A binder for this site has to satisfy two kinds of chemistry at once. Aromatic rings and methionines, which favor being covered, lie beside lysines and asparagines, which need water or a polar partner, and much of the surface is made of loops. The target was a DUF1801 domain-containing protein from the Bacteroidota/Chlorobiota group, and the binder was a nanobody.

Target sequence: MNYSKAVSDYINFAPSDQFEILETLRKLIHTNVKNVSEAIKWNMPVFSNPKNFCYLQSTKNHVTLGFYNPERINDSANLLEGTGKVMKHVKIKSKDEINTELFSKWLKIVSS

Starting nanobody: EVQLVESGGGLVQAGGSLRLSCVASGIDSDLEFMAWYRQPPGNERDWVATIYDAGTVYADSVKGRFTVSRDNAKNTLYLQMNSLEPEDTATYYCWDEFREIWGQGTLVTVSS

The two are predicted to dock like this:
């Protein structure tokens, strides 16, 4: 896994209740997408292959997992949020809310 | 606190042009993921255009007539509107995707 120090530092400085969420999502991204690069852009972790396909954001109350090109995702359960046309996201407040199977599918779609 | 302030709206005849500005204050990074929306009188907000790291995208109704640009030195997003039609009459809002912040809006009225 190609982990950058900058993203590791970001996760380590996040609120302690978000550390496990961020690390789980980071691992999920690298597991489901080949040749992932990560960097801090716009004060958040951004993941690319070679184009940007997702991001993580630590906020006061939740972690955001954001997706580029959400029109490619078939979100039948209407879980994606946001008013953005080119990016949508899910908000995650606990590790229980990480839908590993669904997010793995979405990550593969937006990175292909 | 981050604030977005639109300006440049006004009354213009059909076929005319206007340039809208959206100035951001209190930001700690570039305006990379920004959008323009508009709300026609008595209707919902409609997406107009988005600028993001991979480029710009436009609603079909404004393609070829509207152009989004930004000036990072001034923390300003622009919307150049050409060949205006009465249907373009609306309050125009800028939207910051990552910060989830709307501007206050600027009214554009296109007369026949």
């Amino acid at each position: 896994m190609n982990y950058s120090k900058a993203v590791s530092d970001y996760i380590n400085f996040a609120p302690s209740d978000q550390f496990e969420i961020l690390e789980t999502l980071r691992k999920l991204i690298h597991t489901n997408v080949k040749n992932v690069s990560e960097a801090i852009k716009w004060n958040m972790p951004v993941f690319s292959n070679p184009k940007n396909f997702c991001y993580l954001q630590s906020t006061k109350n939740h972690v955001t997992l954001g997706f580029y090109n959400p029109e490619r995702i078939n979100d039948s359960a209407n879980l994606l949020e946001g008013t953005g046309k080119v990016m949508k996201h899910v908000k995650i407040k606990s590790k229980d809310e990480i839908n590993t199977e669904l997010f793995s599918k979405w990550l593969k779609i937006v990175s292909s | 606190e981050v604030q977005l302030v639109e300006s440049g709206g006004g009354l213009v005849q059909a076929g005319g042009s206007l340039r809208l500005s959206c100035v951001a204050s209190g930001i700690d990074s570039d305006l990379e993921f920004m959008a323009w929306y508009r709300q026609p009188p008595g209707n919902e907000r409609d997406w107009v255009a988005t600028i993001y790291d991979a480029g710009t995208v436009y609603a079909d109704s404004v393609k070829g007539r509207f152009t989004v640009s930004r000036d990072n030195a001034k923390n300003t997003l622009y919307l150049q509107m050409n060949s205006l039609e009465p249907e373009d009459t609306a309050t125009y809002y800028c939207w910051d995707e990552f910060r989830e912040i709307w501007g206050q809006g600027t009214l554009v009225t296109v007369s026949s």

Every structure and every effect on binding described here came from computation, with nothing measured. Residues are numbered sequentially along each chain, without an antibody numbering scheme, and all mutations are in the binder.

The first trial was E32M, in CDR1, where the glutamate lay against target W42. It seemed to leave predicted affinity higher. The methionine touched the same tryptophan, and an uncharged, greasy side chain was plausibly a better neighbor for that ring than a carboxylate. E32M was carried forward.

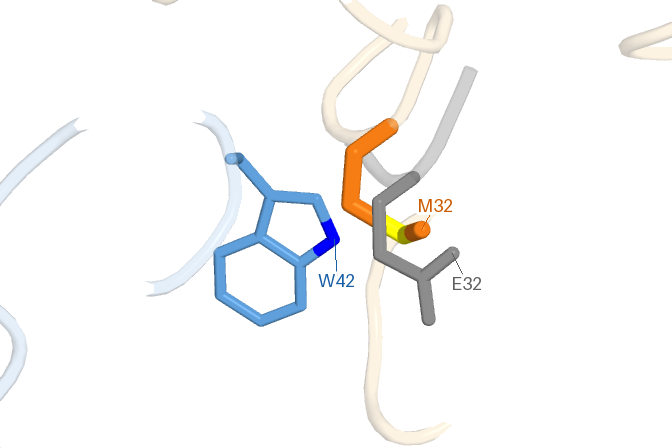
E32M beside target W42, with the old side chain in gray, the new one in orange and target residues in blue. Throughout, dashed lines are the polar contacts of just the one model drawn; some don't hold up in repeat predictions, and the text doesn't count them.

Next came D28G in CDR1 with Y52P in CDR2. D28 had made a backbone hydrogen bond to target N43, and Y52 had rested on target V86. With both in place, predicted binding was far weaker than for the best design so far, and the binder could not be placed reliably. Glycine loosens a backbone and proline restricts it, so either might have disturbed its loop.

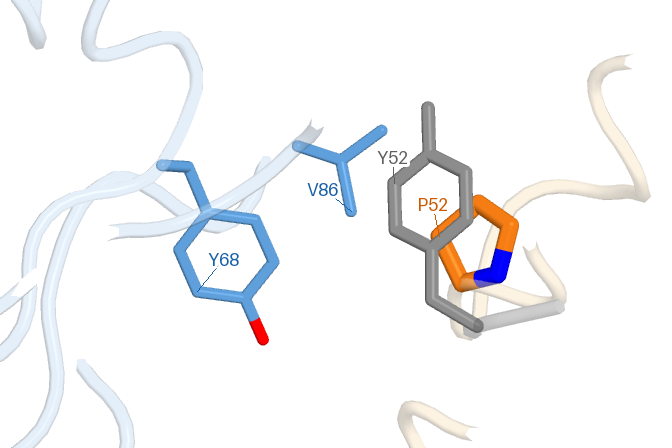
Y52P, with target Y68 and V86.

F98P changed a CDR3 phenylalanine that nestled among target W42, M44, Y55 and M87. Once it was adopted, the binder was predicted to bind more loosely. No dependable pose emerged, perhaps because proline could not fill that aromatic and methionine-lined hollow.

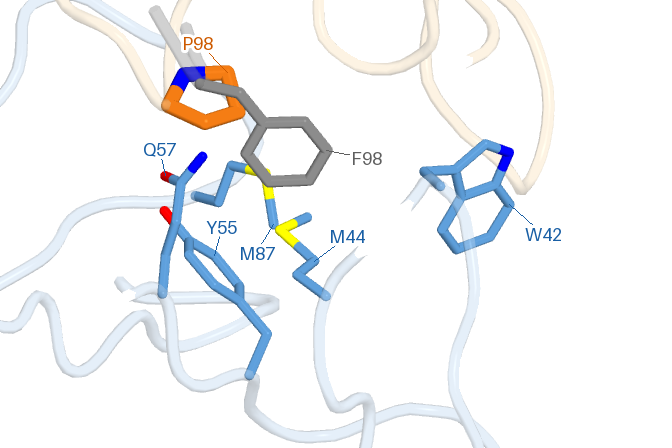
F98P, with target W42, M44, Y55 and M87.

F33W enlarged a CDR1 ring that touched target W42, Y68 and M87. For predicted binding, it was harmful. The tryptophan kept those partners and reached target Y55, but binder F98 lost target M87 and binder E100 lost its hydrogen bond to target H89. The extra bulk seems to have crowded CDR3.

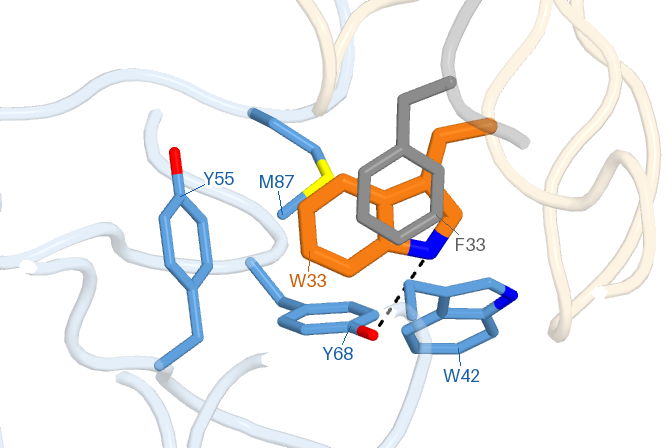
F33W, with target W42, Y55, Y68 and M87.

The following trial combined D28E, at the backbone link to target N43, with F98A, in the hydrophobic hollow. The pair appeared to leave predicted affinity far lower, and the pose became uncertain. A methyl group would leave the hollow mostly empty, though D28E may have shared the blame.

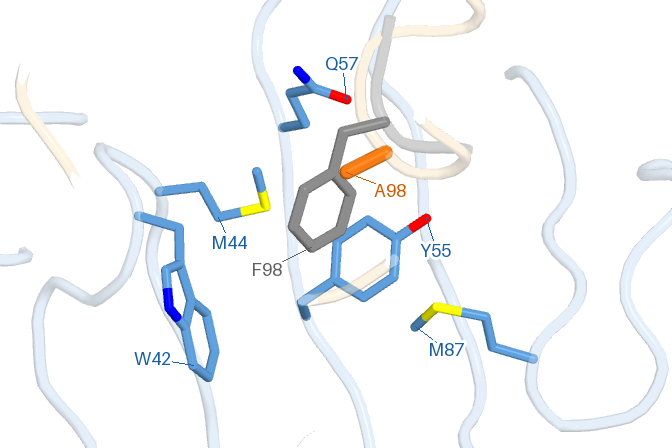
F98A, with target W42, M44, Y55 and M87.

V57S, at a CDR2 contact with target V86, was then paired with F98I in the same hollow. With these in place, modelled binding was weaker. The serine only grazed V86, and the isoleucine held target M44 and Y55 but missed W42 and M87. CDR1 also lost its contacts with target N43. Reduced hydrophobic coverage at either position could have been responsible.

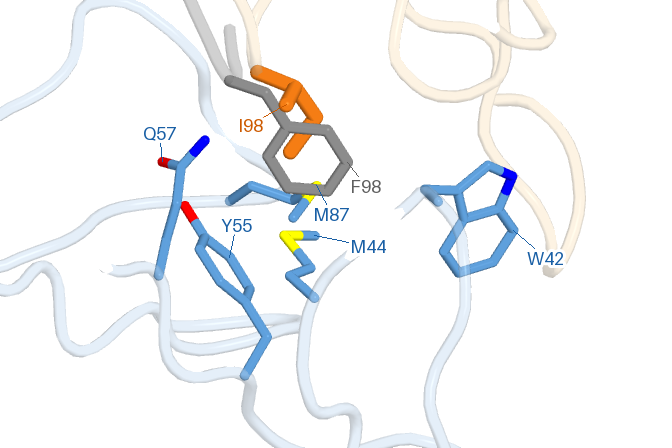
F98I, with target W42, M44, Y55 and M87.

F98T put a small, polar side chain in place of the same ring. The resulting binder was predicted to hold the target more loosely, and its placement was unreliable. As with proline, a single change here was enough, suggesting that the hollow needed a large nonpolar occupant.

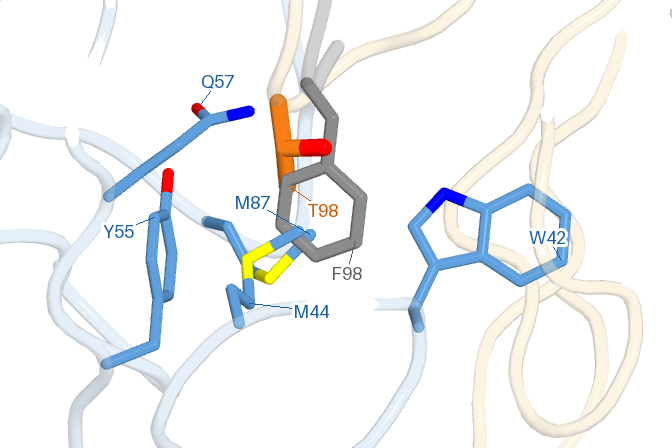
F98T, with target W42, M44, Y55 and M87.

Y52F and V57Y altered two CDR2 residues that both leaned on target V86. Together they were harmful to predicted binding. Y57 stayed with V86, while F52 moved over to target W42, Y68 and M87. Binder F33 lost W42, and CDR1 let go of target N43, so the new ring may simply have competed for occupied surface.

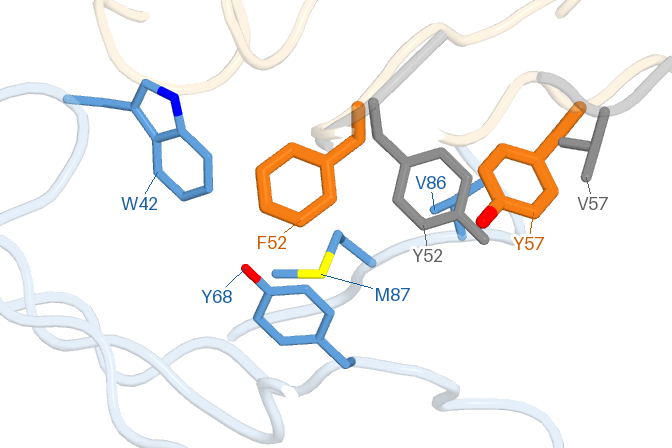
Y52F and V57Y, with target W42, Y68, V86 and M87.

A54Q lengthened a CDR2 residue that had no lasting contact with the target. It seemed to raise predicted affinity. The glutamine reached target K51 and Y68 and hydrogen-bonded to the backbone of N52, although binder S29 slipped off target N43. A long side chain with an amide tip apparently suited this polar loop, and A54Q was kept.

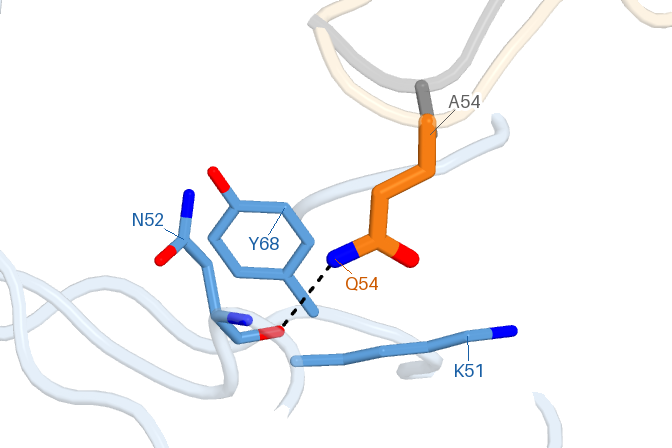
A54Q, with target K51, N52 and Y68.

Y52D was next tried with W95H. Y52 now touched target Y68 and V86, while W95, in CDR3, lay against target T83 and hydrogen-bonded to it. With both mutations in place, predicted binding was about the same as for the best design so far. D52 only brushed target N52 and Y68, and H95 retained the bond to T83. Binder Y37 and R45 gained hydrogen bonds to target K85 as other contacts fell away, so gains and losses may have cancelled. Neither mutation was kept at this point.

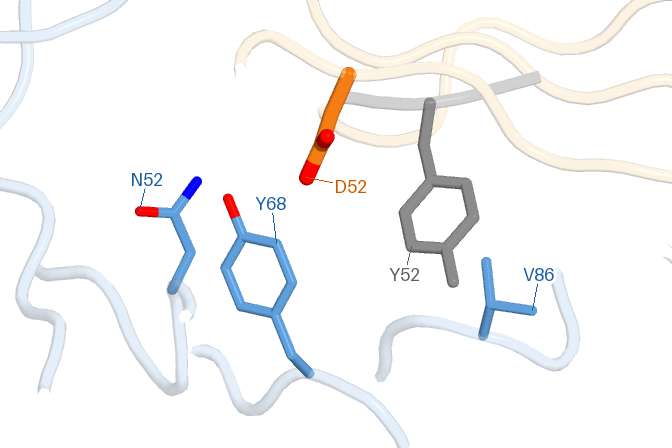
Y52D, with target N52, Y68 and V86.

Another trial paired Y52D, again replacing the contacts with target Y68 and V86, with L31Q, at a CDR1 position that had no steady partner. This variant was predicted to bind more tightly. Q31 hydrogen-bonded to both the side chain and the backbone of target N43, and D52 settled against target W42. Binder F33 gained target V86 and binder D53 gained target K41, while M32 largely withdrew from W42. The new amide bonds or the room freed by the tyrosine could have helped, and both mutations were carried forward.

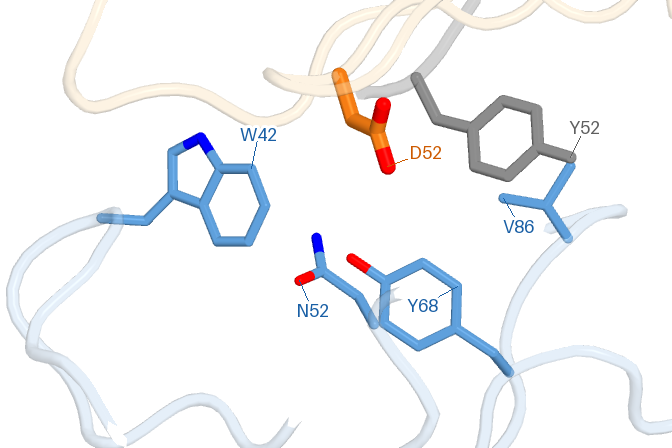
Y52D, with target W42, N52, Y68 and V86.

W95H was then tested alone, replacing the tryptophan that rested on target T83. For predicted binding, it was harmful. The histidine merely skimmed target T83 and G84. New framework contacts formed with target K85, including a salt bridge from binder D46, but binder W47 lost K85 and binder T50 lost target V86. In this setting, the smaller ring may have left the loop poorly supported.

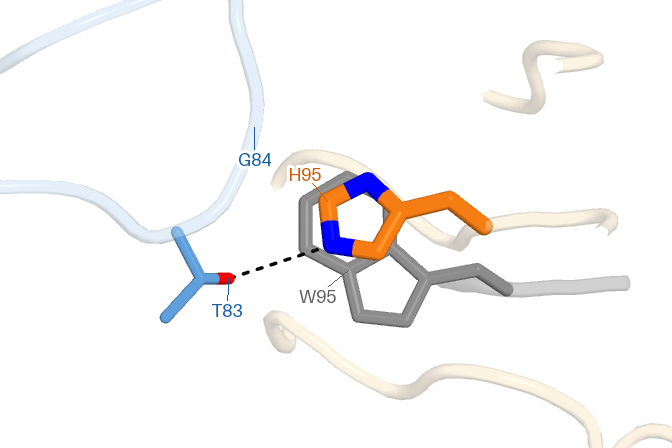
W95H, with target T83 and G84.

Q31L and Q54V swapped two amides for hydrocarbons. Q31 had been bonded to target N43, and Q54 to target N52 and the backbone of P50. The pair seemed to leave predicted affinity lower. L31 found no steady partner, and the binder took up a different pose, with V54 on target V86. The lost hydrogen bonds had probably helped set its orientation.

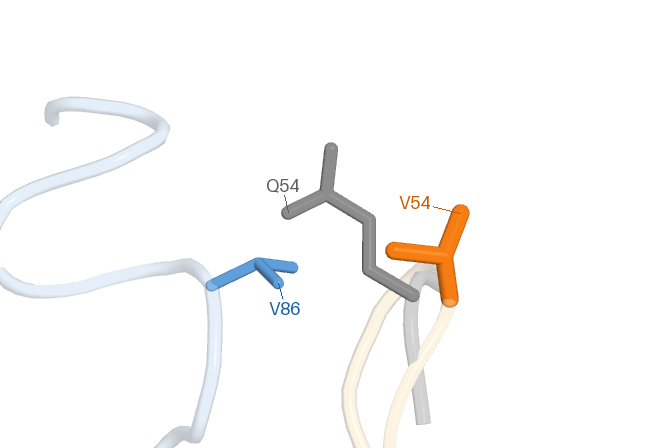
Q54V, with target V86 and the old binder laid onto the new pose.

M32E restored the original glutamate where the methionine now only grazed target W42. With it in place, predicted binding was far weaker. The glutamate made equally little contact, and binder Q31 lost a hydrogen bond to target N43. These contacts hardly explain so large a drop, though another negative charge near binder D52 and D53 might have been costly.

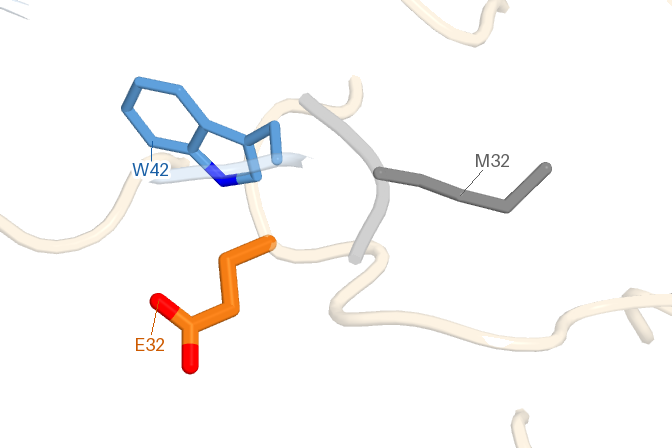
M32E, with target W42 and the old binder laid onto the new pose.

F33L came together with D53Y. F33 had spanned target W42, Y68, V86 and M87, while D53, in CDR2, had a salt bridge to target K41 and a hydrogen bond to N52. Once both were adopted, modelled binding was much looser. The leucine reached only M87. The tyrosine lay against K41 and W42 without either polar link, and binder Q54 lost its hold on target P50 and K51. Both hydrophobic coverage and charge pairing had suffered, and either could have mattered.

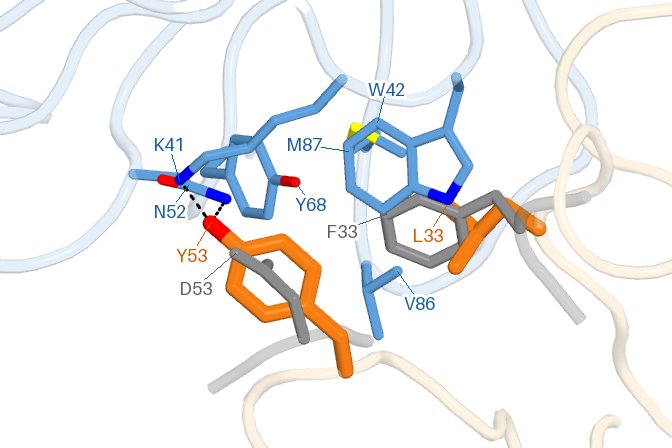
F33L and D53Y, with target K41, W42, N52, Y68, V86 and M87.

Q31L and M32E then reverted two CDR1 residues, one bonded to target N43 and the other just within reach of target W42. For predicted binding, this was very harmful. E32 did hydrogen-bond to W42, but L31 was left without a partner, binder D52 lost W42, and binder Q54 lost its bond to target P50. Since M32E alone had caused a large drop, the glutamate could account for much of this one.

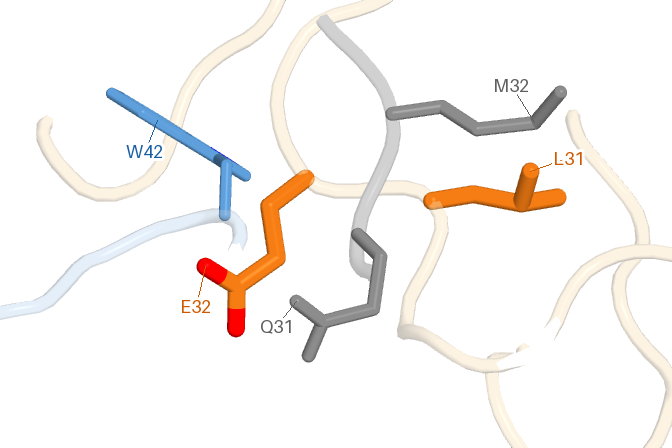
Q31L and M32E, with target W42 and the old binder laid onto the new pose.

D28T changed a CDR1 residue that by now had no regular contact with the target. It appeared to leave predicted affinity about where it was. The threonine also stayed clear of the target, which probably explains the tolerance, although binder Q31 lost a hydrogen bond to target N43. The mutation was not kept.

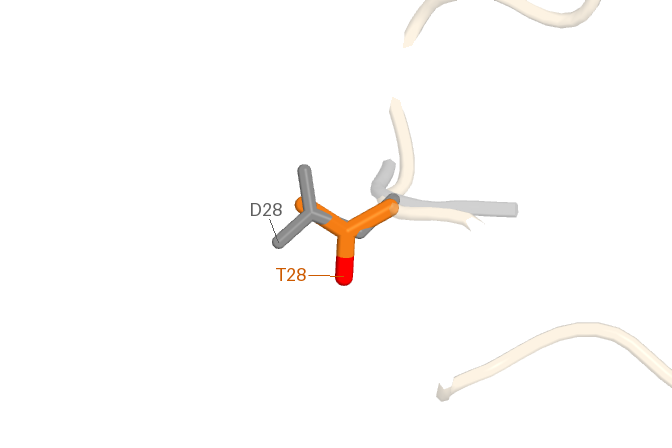
D28T, with no target residue close enough to be drawn.

T50Y, in CDR2, was combined with W95H. T50 had touched target V86, and W95 had rested on target T83. With the pair in place, predicted binding was stronger than for the best design so far. Y50 stayed on V86, and H95 hydrogen-bonded to T83. In the framework, binder Y37 gained target G84 and a bond to the backbone of V86, and binder E44 formed a salt bridge with target K85. W95H alone had been unfavorable, so one larger and one smaller side chain may have fitted the loop together, though T50Y was never tested separately. Both were kept.

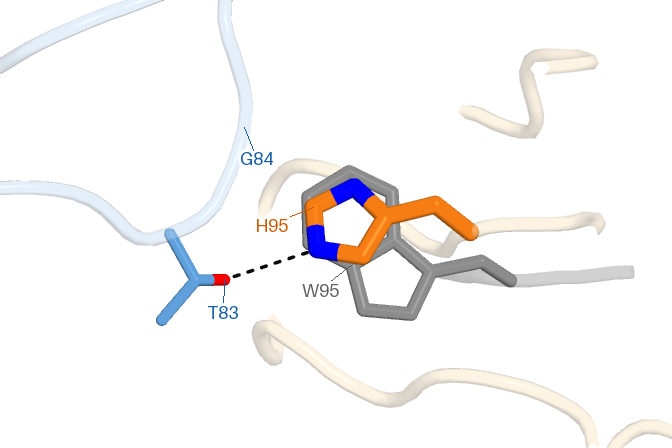
W95H, with target T83 and G84.

F33R and F98L replaced the two phenylalanines, which shared target W42 and M87. F33 also touched target Y68 and V86, and F98 touched target M44 and Y55. This variant was predicted to bind far more loosely. L98 retained all of the ring's partners, while R33 lost V86 and added a hydrogen bond to Y68. Such modest changes leave the size of the loss unexplained, but a charge among hydrophobic residues, or a looser fit from leucine, could have contributed.

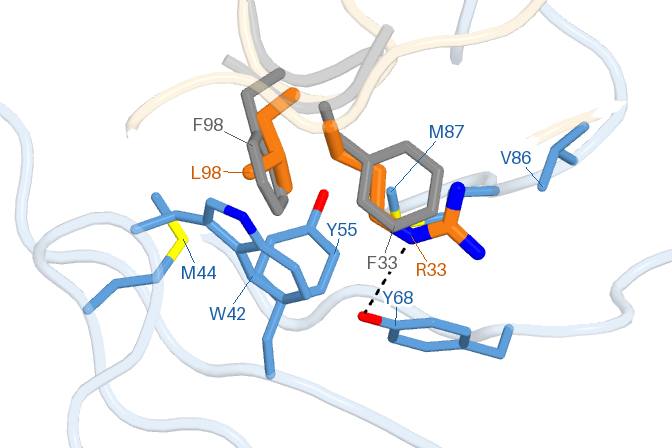
F33R and F98L, with target W42, M44, Y55, Y68, V86 and M87.

The best design overall carried L31Q, E32M, T50Y, Y52D, A54Q and W95H. Its predicted binding was far better than that of the starting nanobody, and its interface was modelled with confidence.

Final nanobody: EVQLVESGGGLVQAGGSLRLSCVASGIDSDQMFMAWYRQPPGNERDWVAYIDDQGTVYADSVKGRFTVSRDNAKNTLYLQMNSLEPEDTATYYCHDEFREIWGQGTLVTVSS

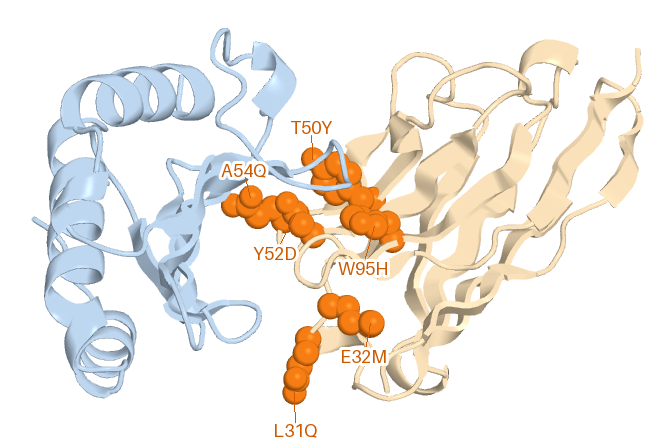
The whole final complex, with the target in pale blue, the binder in pale orange and side chains that differ from the start as orange spheres.

The predictions favor a hydrophobic center, with phenylalanines at binder positions 33 and 98 covering target W42, M44, Y55, Y68, V86 and M87. At one edge, they favor polar partners: binder Q54 for the backbone of target P50 and N52, and binder D53 for target K41. Binder Q31 and D52 helped as a pair, although Q31's bonds to target N43 did not persist in the final model. Along the target loop from G82 to M87, they favor Y50 together with H95, supported by hydrogen bonds from binder Y37, R45, E97, E100 and W102 and a salt bridge from binder E44 to target K85.

They argue against small or polar residues at binder position 98, extra bulk at 33, and glutamate in place of methionine at 32. They also argue against judging a mutation apart from its neighbors, since histidine at 95 lowered predicted binding alone yet belonged to the best design once tyrosine stood at 50.